# Shaping a nanobody against YwaC

An arginine sits on a β-strand of the GTP pyrophosphokinase YwaC, offering a binder both a positive charge and a long stalk to pack against. Around it lie more basic residues, a few glutamates and some hydrophobic surface. Here a script mutates a nanobody aimed at this site, and each candidate is compared with the best design so far, the reference. All structures are predicted, and statements about binding come from scoring their interfaces, with nothing measured.

Target: MDIENVMQKMEDQSEIIKLVEDFSYLFKEYEMGLLELKSDIEIIDLEWQAKYGYSPFEHVKTRIKSPISLRDKLKRKEIDFNLESIQENIFDIIGVRIVTTFEDDVYKIYDILKGRNDLRIVRVKDYIKNPKQSGYKSLHLIVETELVLSEGVKWVPAEIQIRTLAMDFFASTEHKLQYKYNTKKLNDSIRRELKEVADVSSELDRKMTEVRNTILLD

Starting nanobody: QVQLQESGGGLVQPGGSLRLSCAASGDISKFGRSGWYRQAPGHQRELVAVKYSLGKIHYTESVKGRFTISRDNARKMVYLQMNSLKPEDTAVYYCNALVALEDDDDNDLDNYWGQGTQVTVSS

Predicted starting complex, target first:
């Protein structure tokens, strides 16, 4: 019996167990941060309804990035797979997508989020005002949300995307087409057609806002 | 790429003041979050002060009221004014910034650290 080989296996197992425990706790912190953020969004919805009599949200979708998706992102970005590197460089483990009825509701929700003391905005990327080359429109935020724990306060990063139903339709449809082609580059003719679809989507948003305004103004 | 270089550390008596400076090689208006961390020997690096892109500022409890973070976009500088220094403030102080990438793919941020500057408060 090789005692050194047995001792090395025991040390390796102990290190693996600690690593698994550390990642479990990290993901629990993200789960808690997501719960906090979801609750805040639900309260925003209730307060809006109390003030204005309708909900601005068509739906809110949330997710925690899977360990496999995280690994793939770390490999693509050439970042080491360890806790410190993840905590310092990955900001979208919590994902929240808010779909609104009207385009101006996107910015009203943004203003509410910006004004909260328990939320810090790290980055704003306004693809509604400056659409991607494909015609994609959305408002993207990287935020840090306050998580009050028995051992102290932590600030947990999250990505929030805010867009209209029409913008969400284009984004979802374009994504499926790009994936089906198994390529990131499309020919110029297809790109032009996609841009035309994006323009129709923008016109839908404009017209629905006009209808709302007509109804409210009698 | 952004490079961060700290200066202004040194030896000071308790109750004294120091002003740390962090020179950035790029446009600091693109910093989503920037600030100062410190690390004493045998301890983990800890947050001291951070300023977010939209103006909110956070200080760790032990430095509130004594330290002030600021920045000068024209000079590409981030500052930490440290007043009423105590021996427990002795550490290496690091400048840190999260910088927004300008691409069409993701809402990614790059994390940059300076090399650190020593602050020693001797009794």
């Amino acid at each position: 019996m090789d005692i050194e080989n047995v001792m090395q296996k025991m040390e390796d197992q102990s290190e693996i167990i600690k690593l698994v425990e550390d990642f479990s706790y990290l993901f629990k912190e993200y789960e808690m941060g997501l719960l906090e953020l979801k609750s805040d969004i639900e309260i925003i919805d209730l307060e809006w309804q109390a003030k204005y009599g309708y909900s601005p949200f068509e739906h809110v979708k949330t997710r925690i990035k899977s360990p496999i998706s995280l690994r793939d992102k770390l490999k693509r970005k050439e970042i080491d797979f360890n806790l410190e590197s993840i905590q310092e460089n990955i900001f979208d483990i919590i994902g929240v997508r808010i779909v609104t009825t009207f385009e101006d509701d996107v910015y009203k929700i943004y203003d509410i989020l910006k004004g909260r003391n328990d939320l810090r905005i790290v980055r704003v990327k306004d693809y509604i005002k400056n659409p991607k080359q494909s015609g994609y429109k959305s408002l993207h935020l990287i935020v840090e949300t306050e998580l009050v724990l028995s051992e102290g306060v932590k600030w947990v990063p999250a990505e929030i995307q805010i867009r209209t139903l029409a913008m969400d339709f284009f984004a979802s449809t374009e994504h499926k087409l790009q994936y089906k082609y198994n390529t990131k580059k499309l020919n110029d003719s297809i790109r032009r057609e996609l841009k035309e679809v994006a323009d129709v989507s923008s016109e839908l948003d404009r017209k629905m806002t006009e209808v709302r305004n007509t109804i409210l103004l009698d | 790429q952004v490079q961060l270089q700290e200066s202004g550390g040194g030896l000071v008596q308790p109750g004294g003041s120091l002003r740390l400076s962090c020179a950035a090689s790029g446009d600091i208006s693109k910093f989503g979050r920037s600030g100062w961390y410190r690390q004493a020997p045998g301890h983990q690096r800890e947050l001291v002060a951070v300023k977010y892109s939209l103006g909110k500022i956070h200080y760790t409890e032990s430095v509130k009221g004594r330290f002030t973070i600021s920045r000068d976009n024209a000079r590409k500088m981030v500052y930490l004014q440290m007043n009423s220094l105590k021996p427990e403030d002795t550490a290496v102080y690091y400048c840190n910034a999260l910088v927004a990438l300008e691409d069409d793919d993701d809402n990614d941020l790059d994390n940059y650290w300076g090399q650190g500057t020593q602050v020693t408060v001797s009794s």

That arginine is the target's Arg123. Numbering runs sequentially along each chain, with no antibody scheme, and mutations always belong to the nanobody.

## Candidate 1

L98D/A100L/N107I/D108S is predicted to bind far worse than the starting design, and yields no reliable pose. In the reference, CDR3's Leu98 rests on the target's Phe91, Ala100 and Asn107 meet Arg123, and Asp108 forms salt bridges with Lys73 and Lys77. Putting a charge beside a phenyl ring and removing one from the lysines could both be costly.

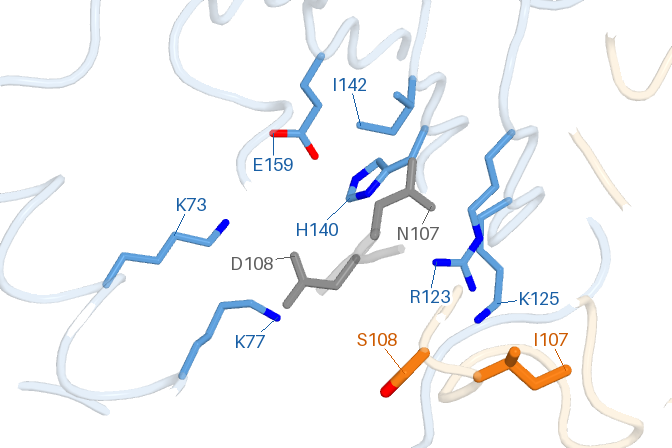
N107I/D108S overlaid on the reference pose near the target's Lys73, Lys77 and Arg123, with old side chains gray, new ones orange and target residues blue. Throughout, dashed lines are the polar contacts of just the one model drawn; the discussion ignores those that don't recur across predictions.

## Candidate 2

With Y52H/N107W/D108W/N111T, computed binding drops sharply and the placement becomes uncertain. CDR2's Tyr52 normally packs against the target's Arg120 and Val122 and hydrogen-bonds to Glu144, while Asn111 bonds to the backbone of Glu88. Both change just as bulky tryptophans replace two polar CDR3 contacts, so blame cannot be assigned.

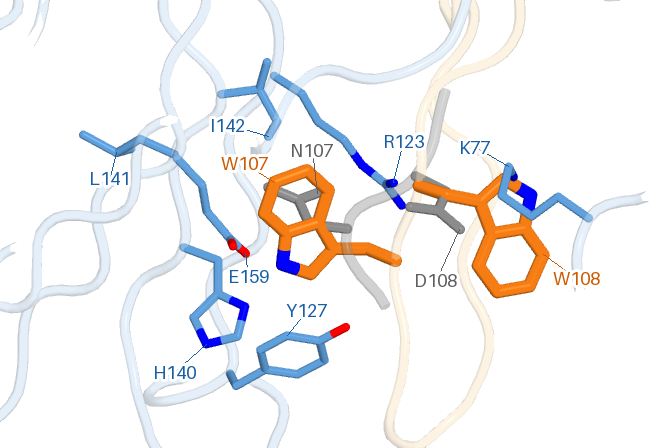
N107W/D108W overlaid on the reference pose near the target's Lys77, Arg123 and Ile142.

## Candidate 3

D104E leaves predicted binding about the same. This CDR3 residue goes from grazing the target's Tyr127 to grazing Lys132, keeping its charge. The nanobody's Asp106 picks up contacts with Tyr127 and His140, to no evident benefit, and the mutation is not kept.

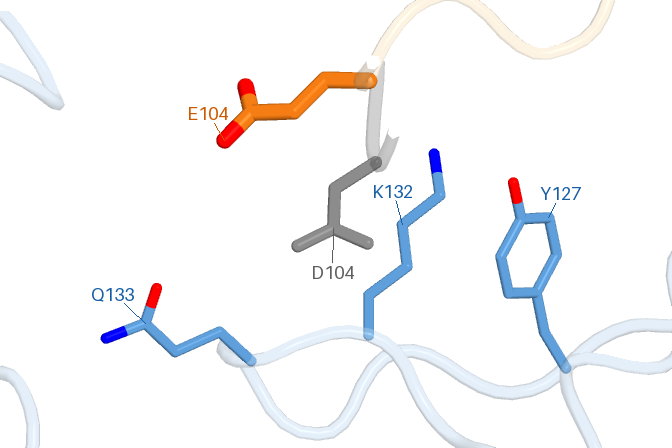
D104E beside the target's Tyr127, Lys132 and Gln133.

## Candidate 4

G32A/R33K/Y52E/L54I comes out behind in the prediction. In CDR1, Ala32 gains packing on the target's Val122, and Lys33 preserves the salt bridge to Glu144 but sits near the like-charged Arg120. Ile54 touches the same residues as leucine did. Glu52 finds the backbone of Ile121 but gives up Val122 and Glu144, a plausible source of the loss.

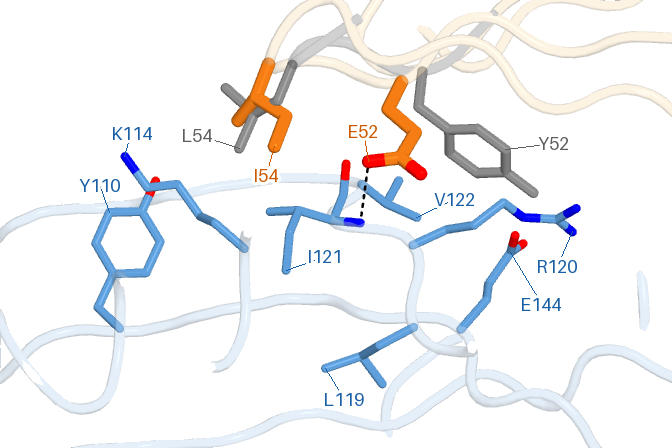
Y52E/L54I among the target's Lys114, Arg120, Ile121, Val122 and Glu144.

## Candidate 5

Y52P/S53D/D103E/D105N is expected to hurt badly, and no dependable complex emerges. Proline removes the tyrosine's ring and hydroxyl, and aspartate replaces a serine that hydrogen-bonds to the backbone of the target's Ile121 and Val122. In CDR3, Asp103 only brushes Lys125 and Asp105 bonds to Lys132 through its backbone, making the CDR2 pair the likelier culprits.

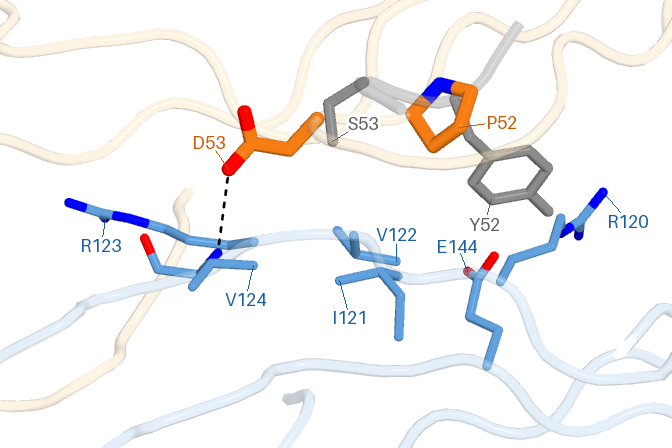
Y52P/S53D beside the target's strand from Arg120 to Val124.

## Candidate 6

For G32V/L54N/H58D/L98N, the prediction is much weaker binding, with no settled pose. The nanobody's Gly32 and His58 have little or no target contact to lose. Its leucines do: Leu54 lies against the target's Lys114 and Ile121, and Leu98 against Phe91. Any of the four changes could contribute.

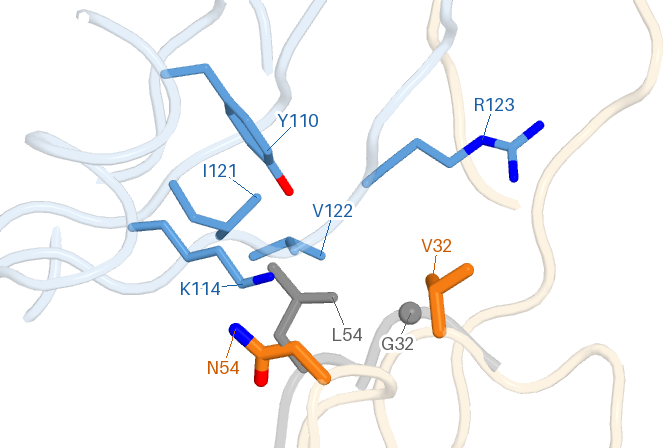
L54N/G32V near the target's Lys114, Ile121 and Val122.

## Candidate 7

L54K is predicted to bind worse. The new CDR2 lysine still packs on the target's Lys114 and Ile121, and even reaches Val124. Lost contact therefore does not explain the result, but a positive charge may be unwelcome next to Lys114.

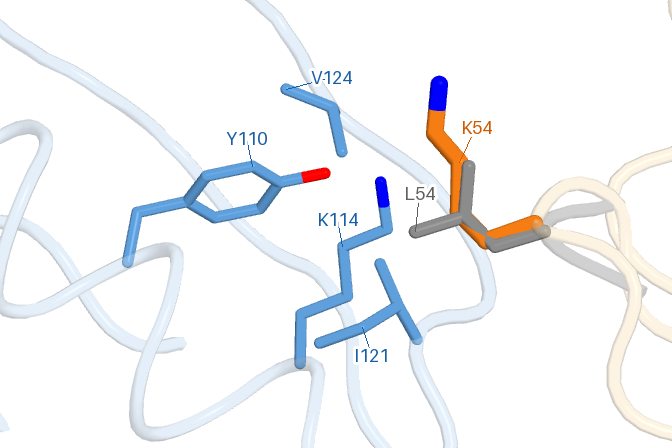
L54K with the target's Lys114, Ile121 and Val124.

## Candidate 8

S53L sends computed binding steeply down, leaving no credible pose. The serine's small hydroxyl hydrogen-bonds to the backbone of the target's Ile121 and Val122. Leucine cannot make those side-chain bonds and probably needs more room than the strand allows.

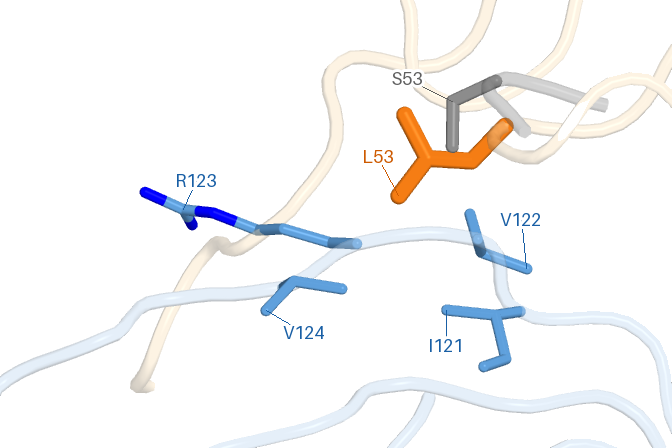
S53L overlaid on the reference pose beside the target's Ile121 and Val122.

## Candidate 9

G32K/R33K/Y52H/L101I falls far behind in the prediction and cannot be placed with confidence. Both nanobody partners of the target's Glu144, Arg33 and Tyr52, change together, while Lys32 brings positive charge toward a basic strand. Leu101 bonds to Arg123 through its backbone, which isoleucine could in principle also do.

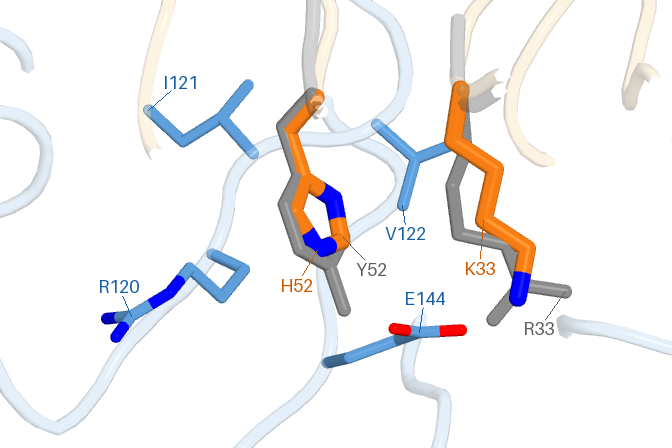
R33K/Y52H overlaid on the reference pose near the target's Arg120, Val122 and Glu144.

## Candidate 10

Y52N is expected to weaken binding greatly, with no trustworthy pose. Asparagine can hydrogen-bond, but it is probably too short to cover the target's Arg120 and Val122 and still reach Glu144 as tyrosine does.

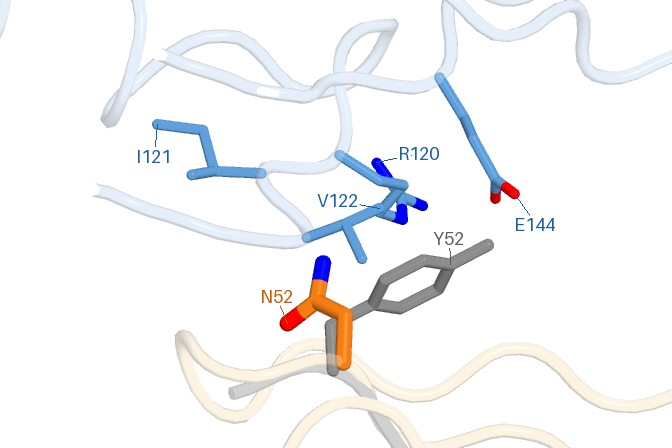
Y52N overlaid on the reference pose near the target's Arg120, Val122 and Glu144.

## Candidate 11

Y52F is also predicted to bind far worse, and its position is uncertain. Phenylalanine keeps the ring and lacks only the hydroxyl, which points to the bond with the target's Glu144. Candidate 4 holds a pose without that bond, though with other contacts gained, so it seems valuable without being an absolute requirement.

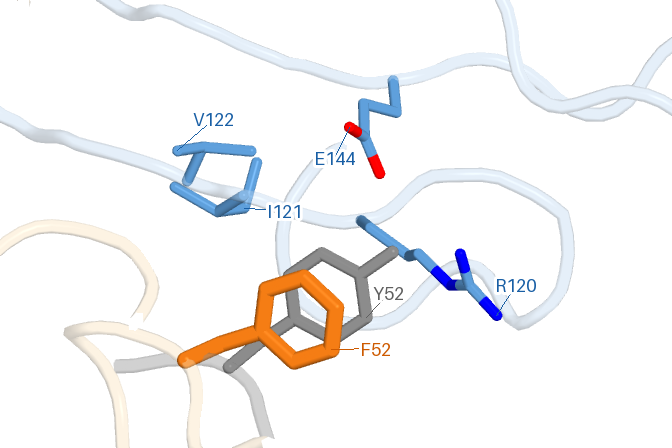
Y52F beside the target's Arg120, Val122 and Glu144.

## Candidate 12

Computed binding plunges with S53I/E102Q/D105Q/N107E, and no convincing complex forms. Isoleucine removes Ser53's hydroxyl, as leucine did in candidate 8, which may be enough. CDR3 also loses two acidic side chains and swaps out Asn107, which bonds to the target's Arg123 and packs on Lys125 and Ile142.

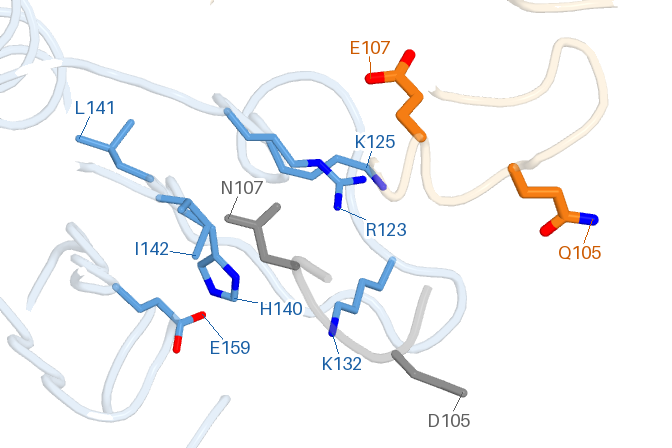
N107E/D105Q overlaid on the reference pose near the target's Arg123, Lys125 and Lys132.

## Candidate 13

L54D is predicted to bind better. Aspartate keeps the packing against the target's Lys114 and Ile121 and adds a hydrogen bond to the backbone of Ile121. Since lysine here is expected to hurt, negative charge may suit this basic neighborhood, although no salt bridge appears. This candidate becomes the reference.

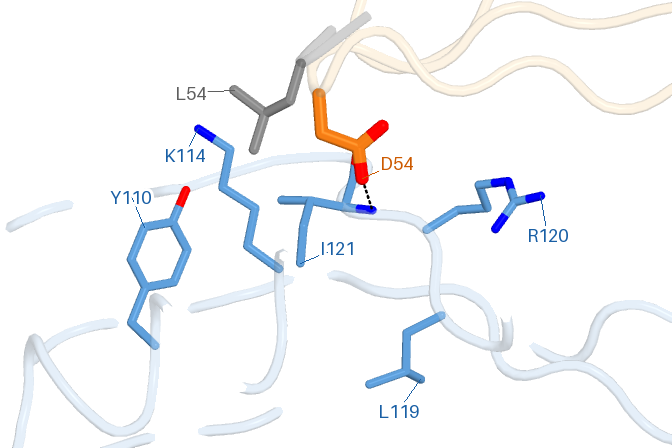
L54D with the target's Lys114, Arg120 and Ile121.

## Candidate 14

Y52F/L98G/L101P/L109N comes out far behind the new reference in the prediction, without a reliable pose. Y52F was already very costly alone. In addition, CDR3 loses Leu98 and Leu109, both packed on the target's Phe91, and proline constrains the backbone where Leu101 bonds to Arg123.

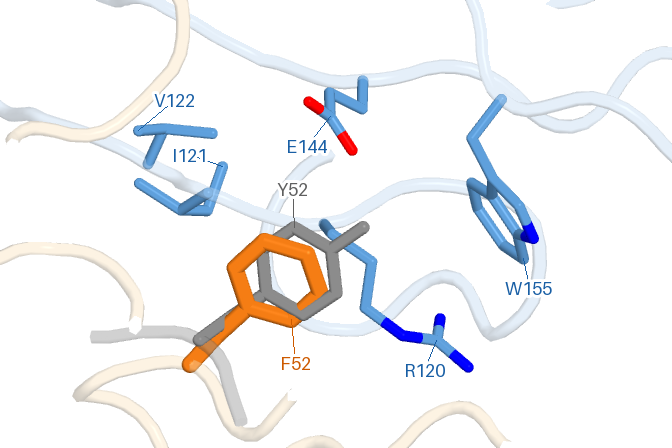
Y52F overlaid on the reference pose near the target's Arg120, Val122 and Glu144.

## Candidate 15

With H58Y/A100E/N107G/D110Y, computed binding goes up. Glu100 keeps alanine's packing on the target's Arg123 and adds a salt bridge to Lys125. Gly107 trades packing on Ile142 for a backbone hydrogen bond to Arg123, while the two new tyrosines make little or no contact.

Elsewhere, the nanobody's Lys56 and Asn111 gain hydrogen bonds, Leu101 and Asp108 lose theirs to Arg123, and Asp108's bridge to Lys73 breaks. Glu100's charge is an appealing explanation, but no mutation is isolated. All four are carried into the reference.

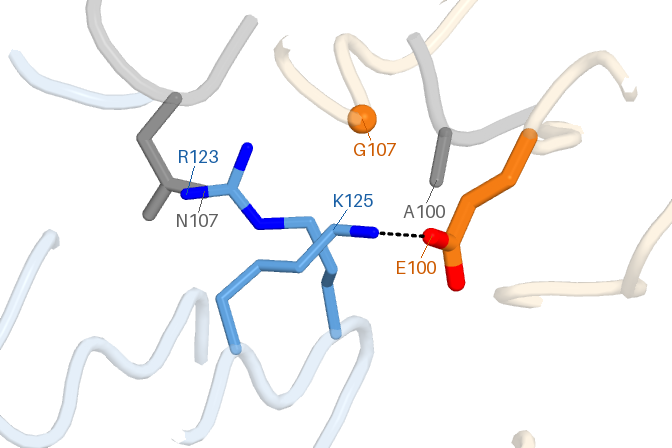
N107G/A100E beside the target's Arg123 and Lys125, with the previous nanobody overlaid on the new pose.

## Candidate 16

G32W/R33H/L98V/D108Y is expected to hurt severely. The pose shifts, and Tyr108 packs on the target's Lys77, Ile79, Asn89 and Ile90 while other CDR3 residues find new polar partners. However, His33 lacks the salt bridge to Glu144, Val98 hardly reaches Phe91, and Trp32 finds no lasting contact. Gly107 and Leu109 lose contacts too, so the gains apparently fail to cover the losses.

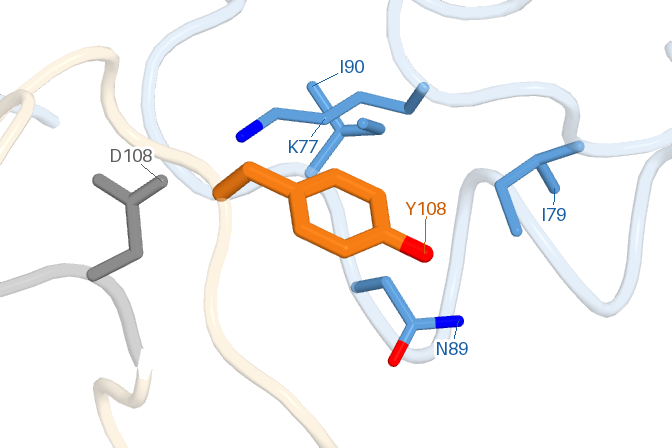
D108Y with the target's Lys77, Ile79, Asn89 and Ile90, with the reference nanobody overlaid on the new pose.

## Candidate 17

G32Y comes out ahead in the prediction. Where glycine only skimmed the strand, the CDR1 tyrosine packs on the target's Val122 and Arg123. The nanobody's Glu100 gains a salt bridge to Arg123, and Asp106 and Asp108 both pair with Arg76. Ser53 and Asp54 lose their bonds to Ile121, and Asp54 its packing there, but the added ring and charge pairs seem to outweigh this. The mutation is kept.

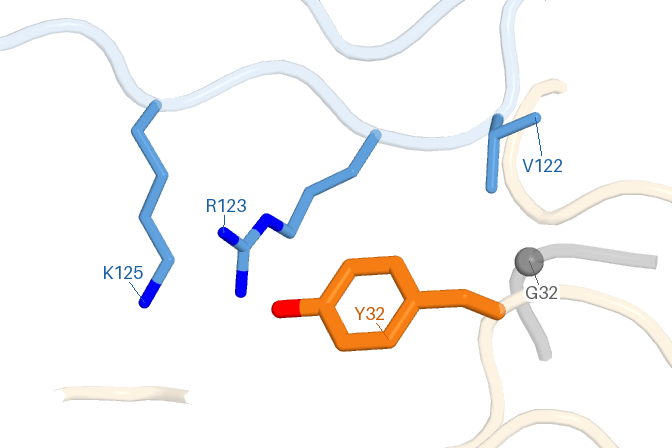
G32Y against the target's Val122, Arg123 and Lys125.

## What YwaC wants from a binder

The best design is candidate 17, carrying G32Y/L54D/H58Y/A100E/N107G/D110Y. It has a confidently modelled interface and is predicted to bind far better than the start.

Final nanobody: QVQLQESGGGLVQPGGSLRLSCAASGDISKFYRSGWYRQAPGHQRELVAVKYSDGKIYYTESVKGRFTISRDNARKMVYLQMNSLKPEDTAVYYCNALVELEDDDDGDLYNYWGQGTQVTVSS

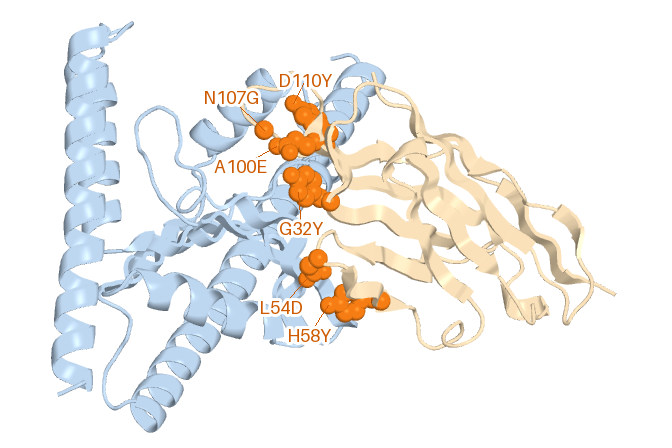
The final complex, with the target pale blue, the nanobody pale orange and side chains that differ from the start as orange spheres.

Along the target's strand, the predictions favor tyrosine at nanobody position 32 to cover Val122 and Arg123, tyrosine at 52 to pack and bond to Glu144, and a small serine at 53 to meet the backbone. Aspartate is preferred at 54, though its direct contacts fade in the final model. Arg33 supplies a salt bridge to Glu144, and Tyr58 ends up against Arg120.

In CDR3, the favored design sets acids against the target's basic residues: Glu100 with Arg123 and Lys125, and Asp106 and Asp108 with Arg76. Leu98 and Leu109 cover Phe91, Gly107's backbone bonds to Arg123, and Asn111 joins framework Trp113 at Glu88. These choices are less certain, since none was varied alone.

The predictions argue most clearly against replacing Tyr52, even with phenylalanine, putting a bulky hydrophobe at 53, or placing a lysine at 54 beside the target's Lys114.